# Minibinder variants against a Cupin type-2 domain-containing protein

The target was a Cupin type-2 domain-containing protein from Pseudomonadota.

Target sequence: MALHHAVSGEKIALQRGDDDIAHFTSVALVKTEHMELIRLVLPVERPIPEHRVDGEVTIVCLEGEIAIDAHDKTTTLQPNEMVYLAGSVPHTVRALKDAVALMTILMGPERSGGPSDDPSGAPPK

Starting minibinder: GPLTAAEQQEFYQNFAAWLIEQMEDFAERRGVSPESQRKVRELRRKHDRVMAAGPSSEEIREIWSAILDLSRELQNE

The two are predicted to dock like this:
């Protein structure tokens, strides 16, 4: 019965603080129609291979050190650093030191990440 | 419509596979309940069957949703 993700207003502990990283696995903390929050457990030996999601993504490093390969470059994250990725941007996620991250995937009303967005506000054609 | 093979590889597929493998490793290491172990095996089989059949984006999202649900269940073991 206790299989539900966090409800609105519920405090979520992002780290337990007292356990070895090997005693955890990645878990979805929040799952709604438009938003997913995933605490990722990233051992150095198990990088996430290149992938993409159709929503906007943030990745916050909580512990360890993370390398994100996207846009033909590598960005490294220390704890309390984050990266934003537009929808459908291919990326890899790998730990340089065993790491924990918070990943947010936002799939709002337009399911953003489409290549046709025009910032000028003019109709595309 | 069904995704092409290239689109399947770029859309959730590598991430979904990675998460399932991590769940399999966790279930073995922690000795989760036999019911939870069966759920992980069933999810792996469903994922592999769906990906081999050239899934639609809806089918990929369904697998993704099932991964997220099971991850929460396993963490509470």
């Amino acid at each position: 019965m206790a299989l539900h993700h966090a409800v609105s207003g519920e405090k979520i502990a992002l780290q337990r603080g007292d356990d070895d990283i090997a005693h955890f696995t990645s878990v979805a903390l929040v799952k709604t129609e438009h938003m997913e929050l995933i605490r990722l457990v990233l051992p150095v030996e198990r990088p996430i291979p290149e992938h993409r999601v159709d929503g906007e993504v943030t990745i916050v490093c909580l512990e360890g050190e993370i390398a994100i390969d996207a846009h033909d470059k590598t960005t490294t994250l220390q704890p309390n650093e984050m990266v934003y990725l537009a929808g459908s941007v291919p990326h890899t996620v790998r730990a340089l030191k065993d790491a924990v991250a918070l990943m947010t995937i936002l799939m709002g009303p337009e399911r953003s990440g489409g290549p046709s967005d025009d910032p000028s506000g003019a109709p595309p054609k | 419509g069904p995704l092409t093979a290239a689109e399947q590889q770029e859309f959730y597929q590598n991430f979904a596979a990675w998460l399932i493998e991590q769940m399999e490793d966790f279930a073995e290491r922690r000795g989760v309940s036999p019911e939870s172990q069966r759920k992980v095996r069933e999810l792996r089989r469903k994922h592999d069957r769906v990906m081999a059949a050239g899934p639609s984006s809806e089918e990929i999202r369904e697998i993704w949703s099932a991964i997220l649900d099971l991850s929460r269940e396993l963490q509470n073991e």

Every structure and binding effect described here was computed, not measured.

## The two contact helices

The first variant combined Q22S in binder helix 1 with S65W in helix 3. Gln22 had hydrogen-bonded to target Thr25, Ser26 and the Val41 backbone, and Ser65 to target Lys31. Predicted affinity was lower than for the starting design, which remained the running best. Ser22 bonded to target Arg46 instead, while Trp65 lay against Lys31. Serine was probably too short to keep glutamine's network, though neither mutation was tested alone.

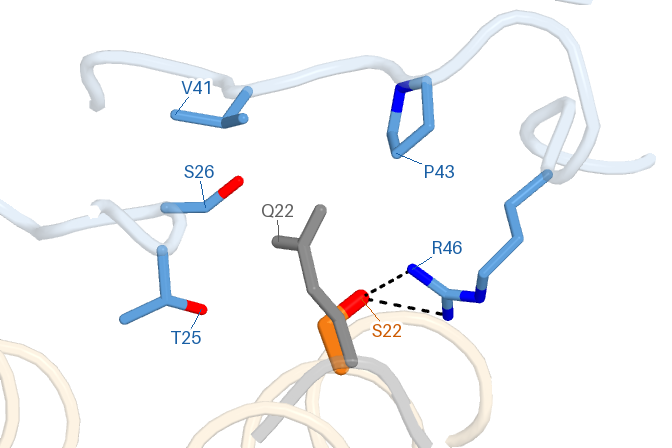
Q22S, with the old side chain in gray, the new one in orange, and target residues including Thr25, Ser26, Val41 and Arg46 in blue. Here and below, any dashes link polar atoms that lie close in one sampled model; the text counts only contacts that most of the models share.

R29P and D69P replaced a helix 1 arginine bonded to the backbone of target Ala22 and a helix 3 aspartate paired with target Lys31. With these mutations, the binder was predicted to rank far below the running best. Pro29 had no stable partner, and Pro69 only grazed target Leu3. Proline lacks the amide hydrogen that a helix uses, so both helices may also have suffered.

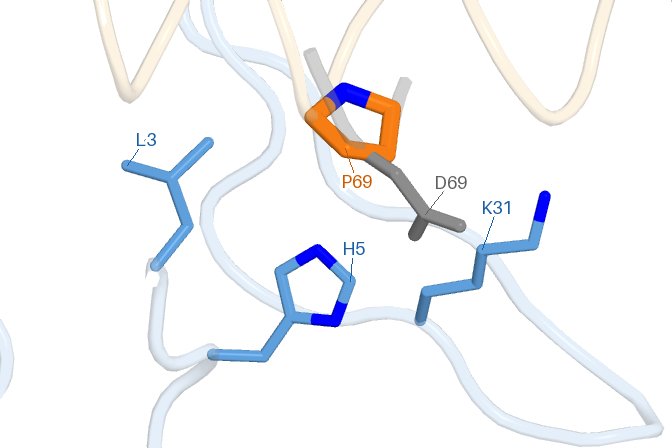
D69P near target Leu3, His5 and Lys31.

Next came F11L in helix 1 and Q75E in helix 3. Phe11 had rested on target Asp54, while Gln75 touched target Val27 and bonded to the Thr25 backbone. The affinity prediction showed an improvement, and this variant became the running best. Leu11 settled against target Arg52, which lost its salt bridge to binder Glu10. Glu75 kept the Val27 contact and formed a salt bridge with target Arg39. That charge pair plausibly helped, but its share could not be separated from the leucine's.

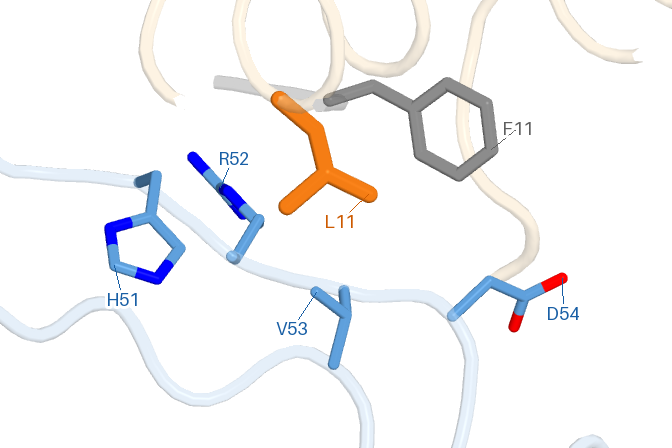
F11L beside target His51, Arg52, Val53 and Asp54.

L68F and R72I both lay in helix 3. Leu68 had sat among target Ala28, Lys31, Glu36 and Ile38, and Arg72 had lain along target His4, His5 and Val27, bonding to the His4 backbone. Modelled affinity was lower than that of the running best. Phe68 kept the same neighbors and Ile72 met target Leu3, His5 and Val27, but binder Trp64 lost its hold on Glu36 and Ile38. The bulkier ring may have crowded this shared patch.

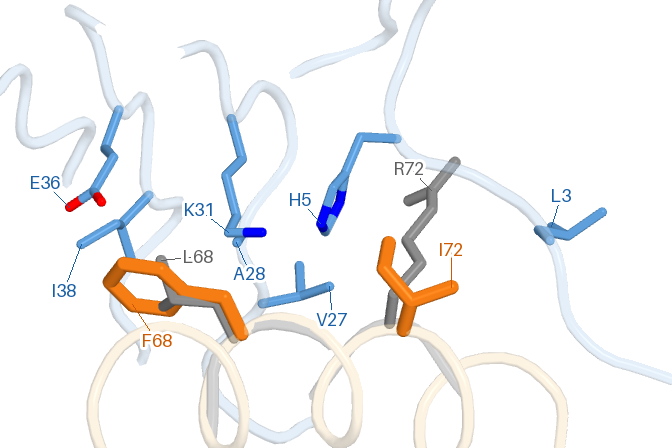
L68F and R72I with target His5, Val27, Ala28, Lys31, Glu36 and Ile38.

## The middle of helix 1 and positions along helix 3

F15Q changed a binder phenylalanine surrounded by target Leu40, Ile48, His51, Val53 and Met103. With it, the binder was expected to rank far below the running best. The variant could not be placed reliably on the target, so its contacts were unknown. A polar amide presumably could not stand in for an aromatic ring in this largely hydrophobic pocket.

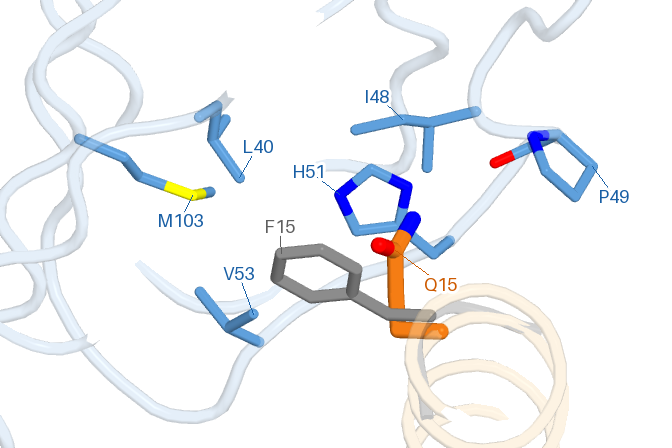
F15Q, laid onto the earlier design's pose, among target Leu40, Ile48, His51, Val53 and Met103.

L19E and L74F altered binder residues that only brushed target Ser26 and Thr25, respectively. Computed affinity showed a large decline from the running best. Glu19 lightly touched target Ser26 and Leu40, and Phe74 made no lasting contact. The binder shifted, losing interactions that included its Glu21 salt bridge to target Arg46. A charge near hydrophobic Leu40 may have been costly, or either mutation may have disturbed the binder's own packing.

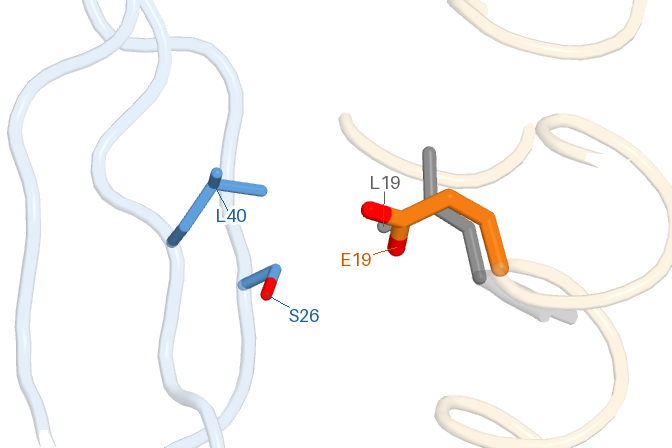
L19E near target Ser26 and Leu40.

Q22H and D69S revisited the binder glutamine bonded to target Thr25, Ser26 and Val41 and the aspartate paired with target Lys31. Predicted affinity was far lower than for the running best. His22 leaned on target Val41 and Arg46 without the old hydrogen bonds, and Ser69 found no consistent partner. Like serine, histidine seemed unable to reproduce glutamine's bonding geometry, although the lost salt bridge could also have mattered.

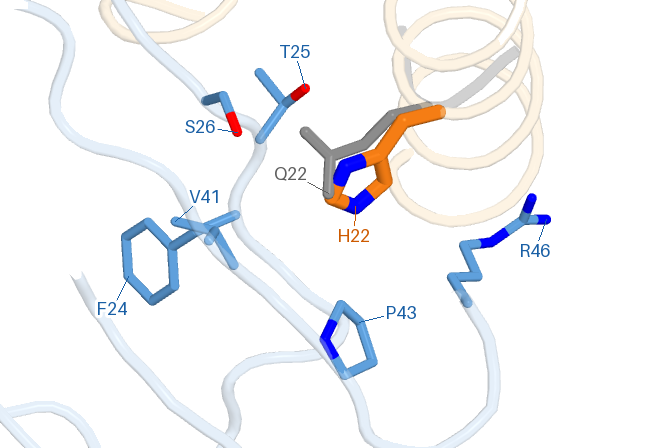
Q22H with target Thr25, Ser26, Val41 and Arg46.

## Helix 3 and the patch around target Ala28 and Lys31

E21N was paired with L68F. Binder Glu21 had formed a salt bridge with target Arg46, and Leu68 had covered target Ala28, Lys31, Glu36 and Ile38. The prediction placed this binder far below the running best. Asn21 scarcely reached Arg46, Phe68 moved toward target His5 and Val30, and binder Ser65 and Asp69 lost their bonds to Lys31. Losing polar contacts on both helices could account for the size of the drop.

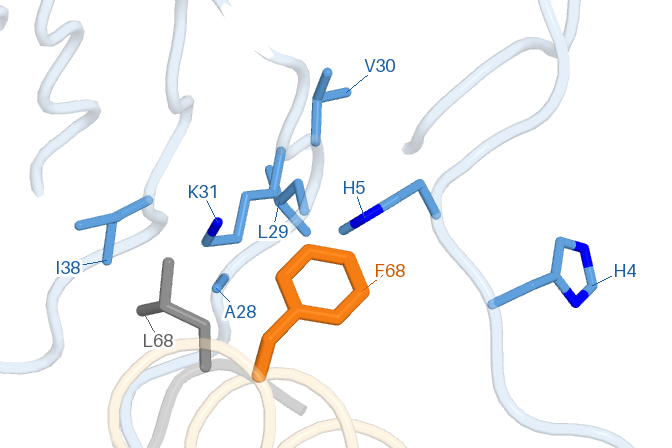
L68F among target His5, Ala28, Val30, Lys31 and Ile38.

L68M and R72V changed the same leucine and the arginine lying along target His4, His5 and Val27. Predicted affinity showed no clear departure from the running best, so neither was kept. Met68 retained leucine's partners and added a hydrogen bond from its backbone to His5, while Val72 touched target Leu3, His4 and His5. Flexible, nonpolar methionine apparently fitted much as leucine had.

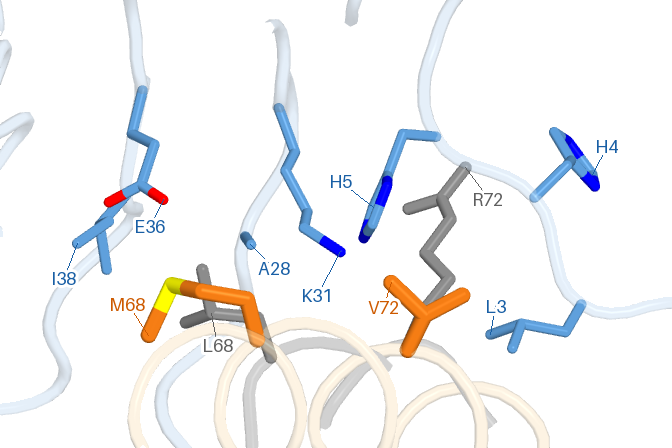
L68M and R72V with target Leu3, His4, His5, Ala28, Lys31 and Ile38.

R72I was then tried alone, replacing the arginine bonded to the backbone of target His4. Modelled affinity was similar, and the running best stayed. Ile72 rested on target Leu3, His5 and Val27, suggesting that nonpolar contact was enough here. This also pointed to L68F as the likely liability when the two were combined.

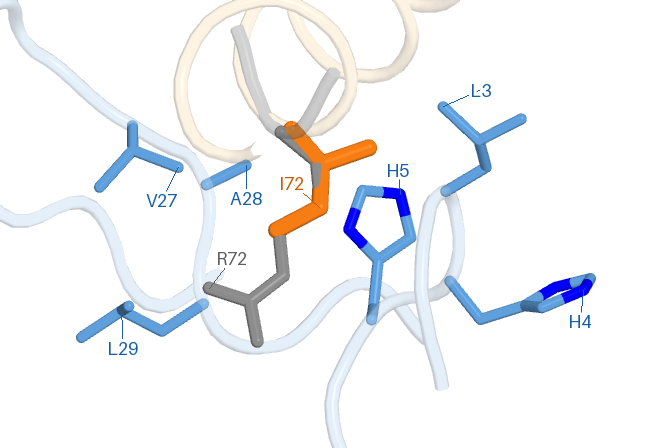
R72I beside target Leu3, His4, His5 and Val27.

W64H replaced a binder tryptophan that had hydrogen-bonded to target Glu36 and pressed against Ile38. The binder was predicted to rank above the running best and took its place, carrying F11L, W64H and Q75E forward. His64 itself hardly touched Glu36, but the whole binder shifted. Its Leu11 gained a backbone-to-backbone hydrogen bond with target Arg52, and its Tyr12 met target Arg52 and Asp54, while its Leu68 drew away from target Lys31 and Glu36. The benefit was probably indirect, with the smaller ring allowing helix 1 to seat better.

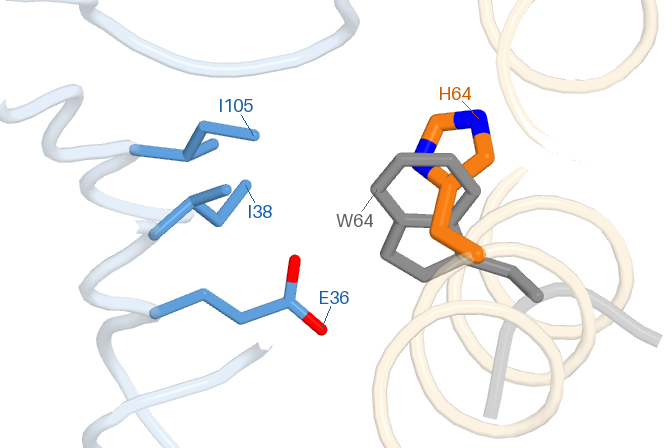
W64H near target Glu36, Ile38 and Ile105.

## The surface from target Ala22 to Ala28

F26V changed a helix 1 phenylalanine lying across target His23, Phe24 and Thr25. The affinity estimate declined from the running best. Val26 touched the same residues, but binder Arg29 lost its hydrogen bond to the backbone of target Ala22. Valine covers less surface and favors helices less, and either property could explain the decline.

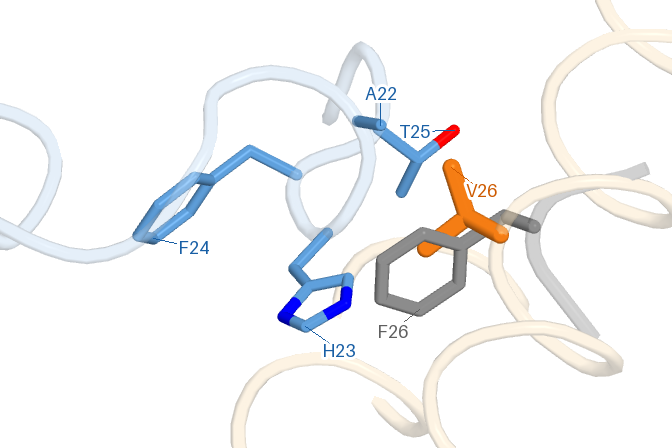
F26V against target Ala22, His23, Phe24 and Thr25.

R29K and L68D replaced the arginine bonded to target Ala22 and the leucine that by then rested on target Ser26, Val27, Ala28 and Ile38. Predicted affinity was far lower than for the running best. Lys29 made no sustained contact, whereas Asp68 hydrogen-bonded to target His5 and the Ala28 backbone and paired with Lys31. Binder Ser65 and Asp69 lost their own hydrogen bonds. The new polar contacts probably did not repay the cost of removing leucine and partly burying a charge, though R29K may have contributed.

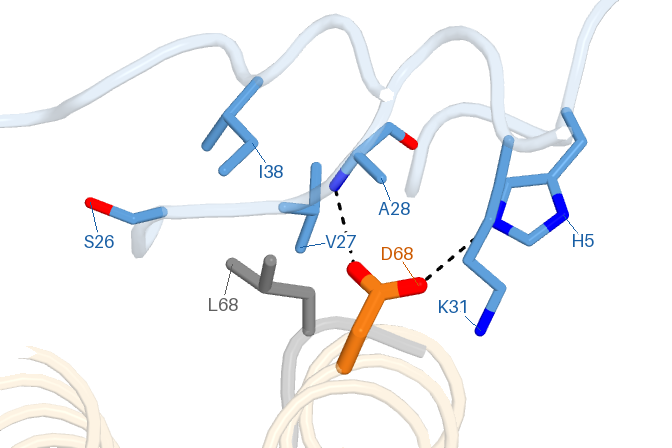
L68D among target His5, Val27, Ala28, Lys31 and Ile38.

## The target Arg52 loop and the end of helix 3

Y12S changed a helix 1 tyrosine that had touched target Arg52, Val53 and Asp54 and hydrogen-bonded to Ser88. The binder was predicted to rank alongside the running best, and tyrosine was retained. Ser12 bonded to Arg52, and binder Leu11 reached target Pro90. Either these contacts compensated, or the ring had contributed less than its many neighbors suggested.

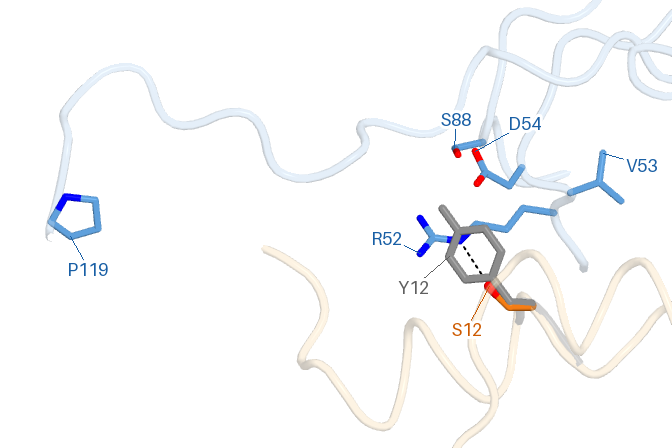
Y12S beside target Arg52, Val53, Asp54 and Ser88.

L68H came with E75P. Leu68 had covered target Ser26 through Ala28 and Ile38, while Glu75 had touched target Phe24, bonded to the Thr25 backbone and paired with Arg39. Computed affinity fell steeply from the running best. His68 contacted target Ala28 and Lys31, and Pro75 merely skimmed target Ile21, Thr25 and Val27. Reduced nonpolar packing, the missing salt bridge and a proline in the helix were all plausible causes.

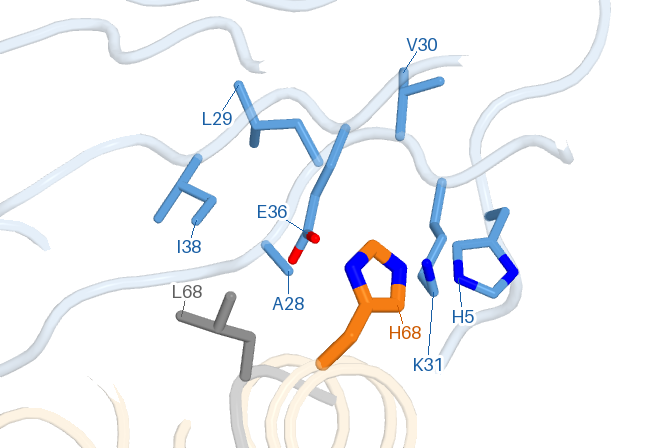
L68H with target Ala28, Lys31, Glu36 and Ile38.

D69F replaced a binder aspartate that, in the shifted pose, hydrogen-bonded to target His5. Expected affinity was similar to that of the running best, and the mutation was not adopted. Phe69 spread over target Leu3, His5, Ala28 and Lys31, apparently trading a polar bond for packing of comparable worth.

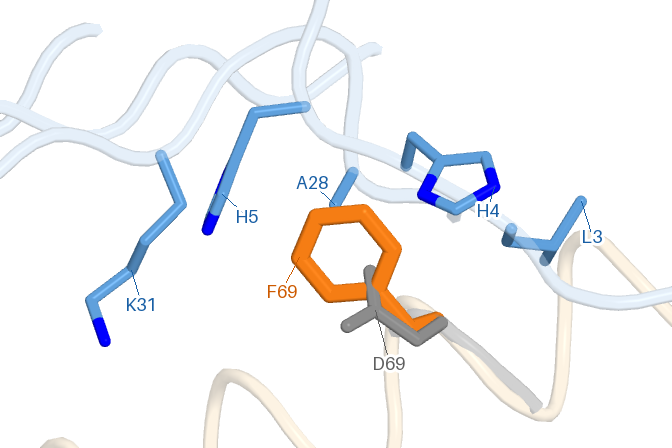
D69F near target Leu3, His5, Ala28 and Lys31.

## The whole interface

The best design overall carried F11L, W64H and Q75E. It was predicted to bind far better than the start, and its interface was modelled with confidence.

Final sequence: GPLTAAEQQELYQNFAAWLIEQMEDFAERRGVSPESQRKVRELRRKHDRVMAAGPSSEEIREIHSAILDLSRELENE

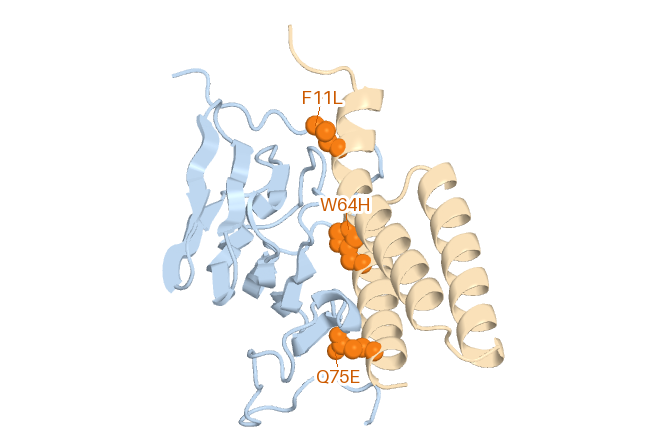
The final complex, with the target in pale blue, the binder in pale orange and the side chains that differ from the start as orange spheres.

On binder helix 1, the predictions favored large nonpolar side chains: Phe15 in the pocket of target Leu40, Ile48 and Met103, and Phe26 over target His23 to Thr25. Single mutations supported both. Binder Trp18 also packed extensively but was never varied. Glutamine appeared to suit position 22, bridging target Ser26 and Val41, although that evidence came from paired mutations. Binder Leu11 lay against the target Arg52 loop.

On helix 3, the predictions favored histidine over tryptophan at 64, leucine or methionine at 68 and, together with Leu11, a glutamate at 75 facing target Arg39. Binder positions 12, 69 and 72 were more permissive, accepting serine, phenylalanine and isoleucine, respectively. The predictions argued against a polar residue at 15 or a small one at 26 and, on the evidence of paired mutations, against helical prolines, an acid at 19, and a ring or negative charge at 68.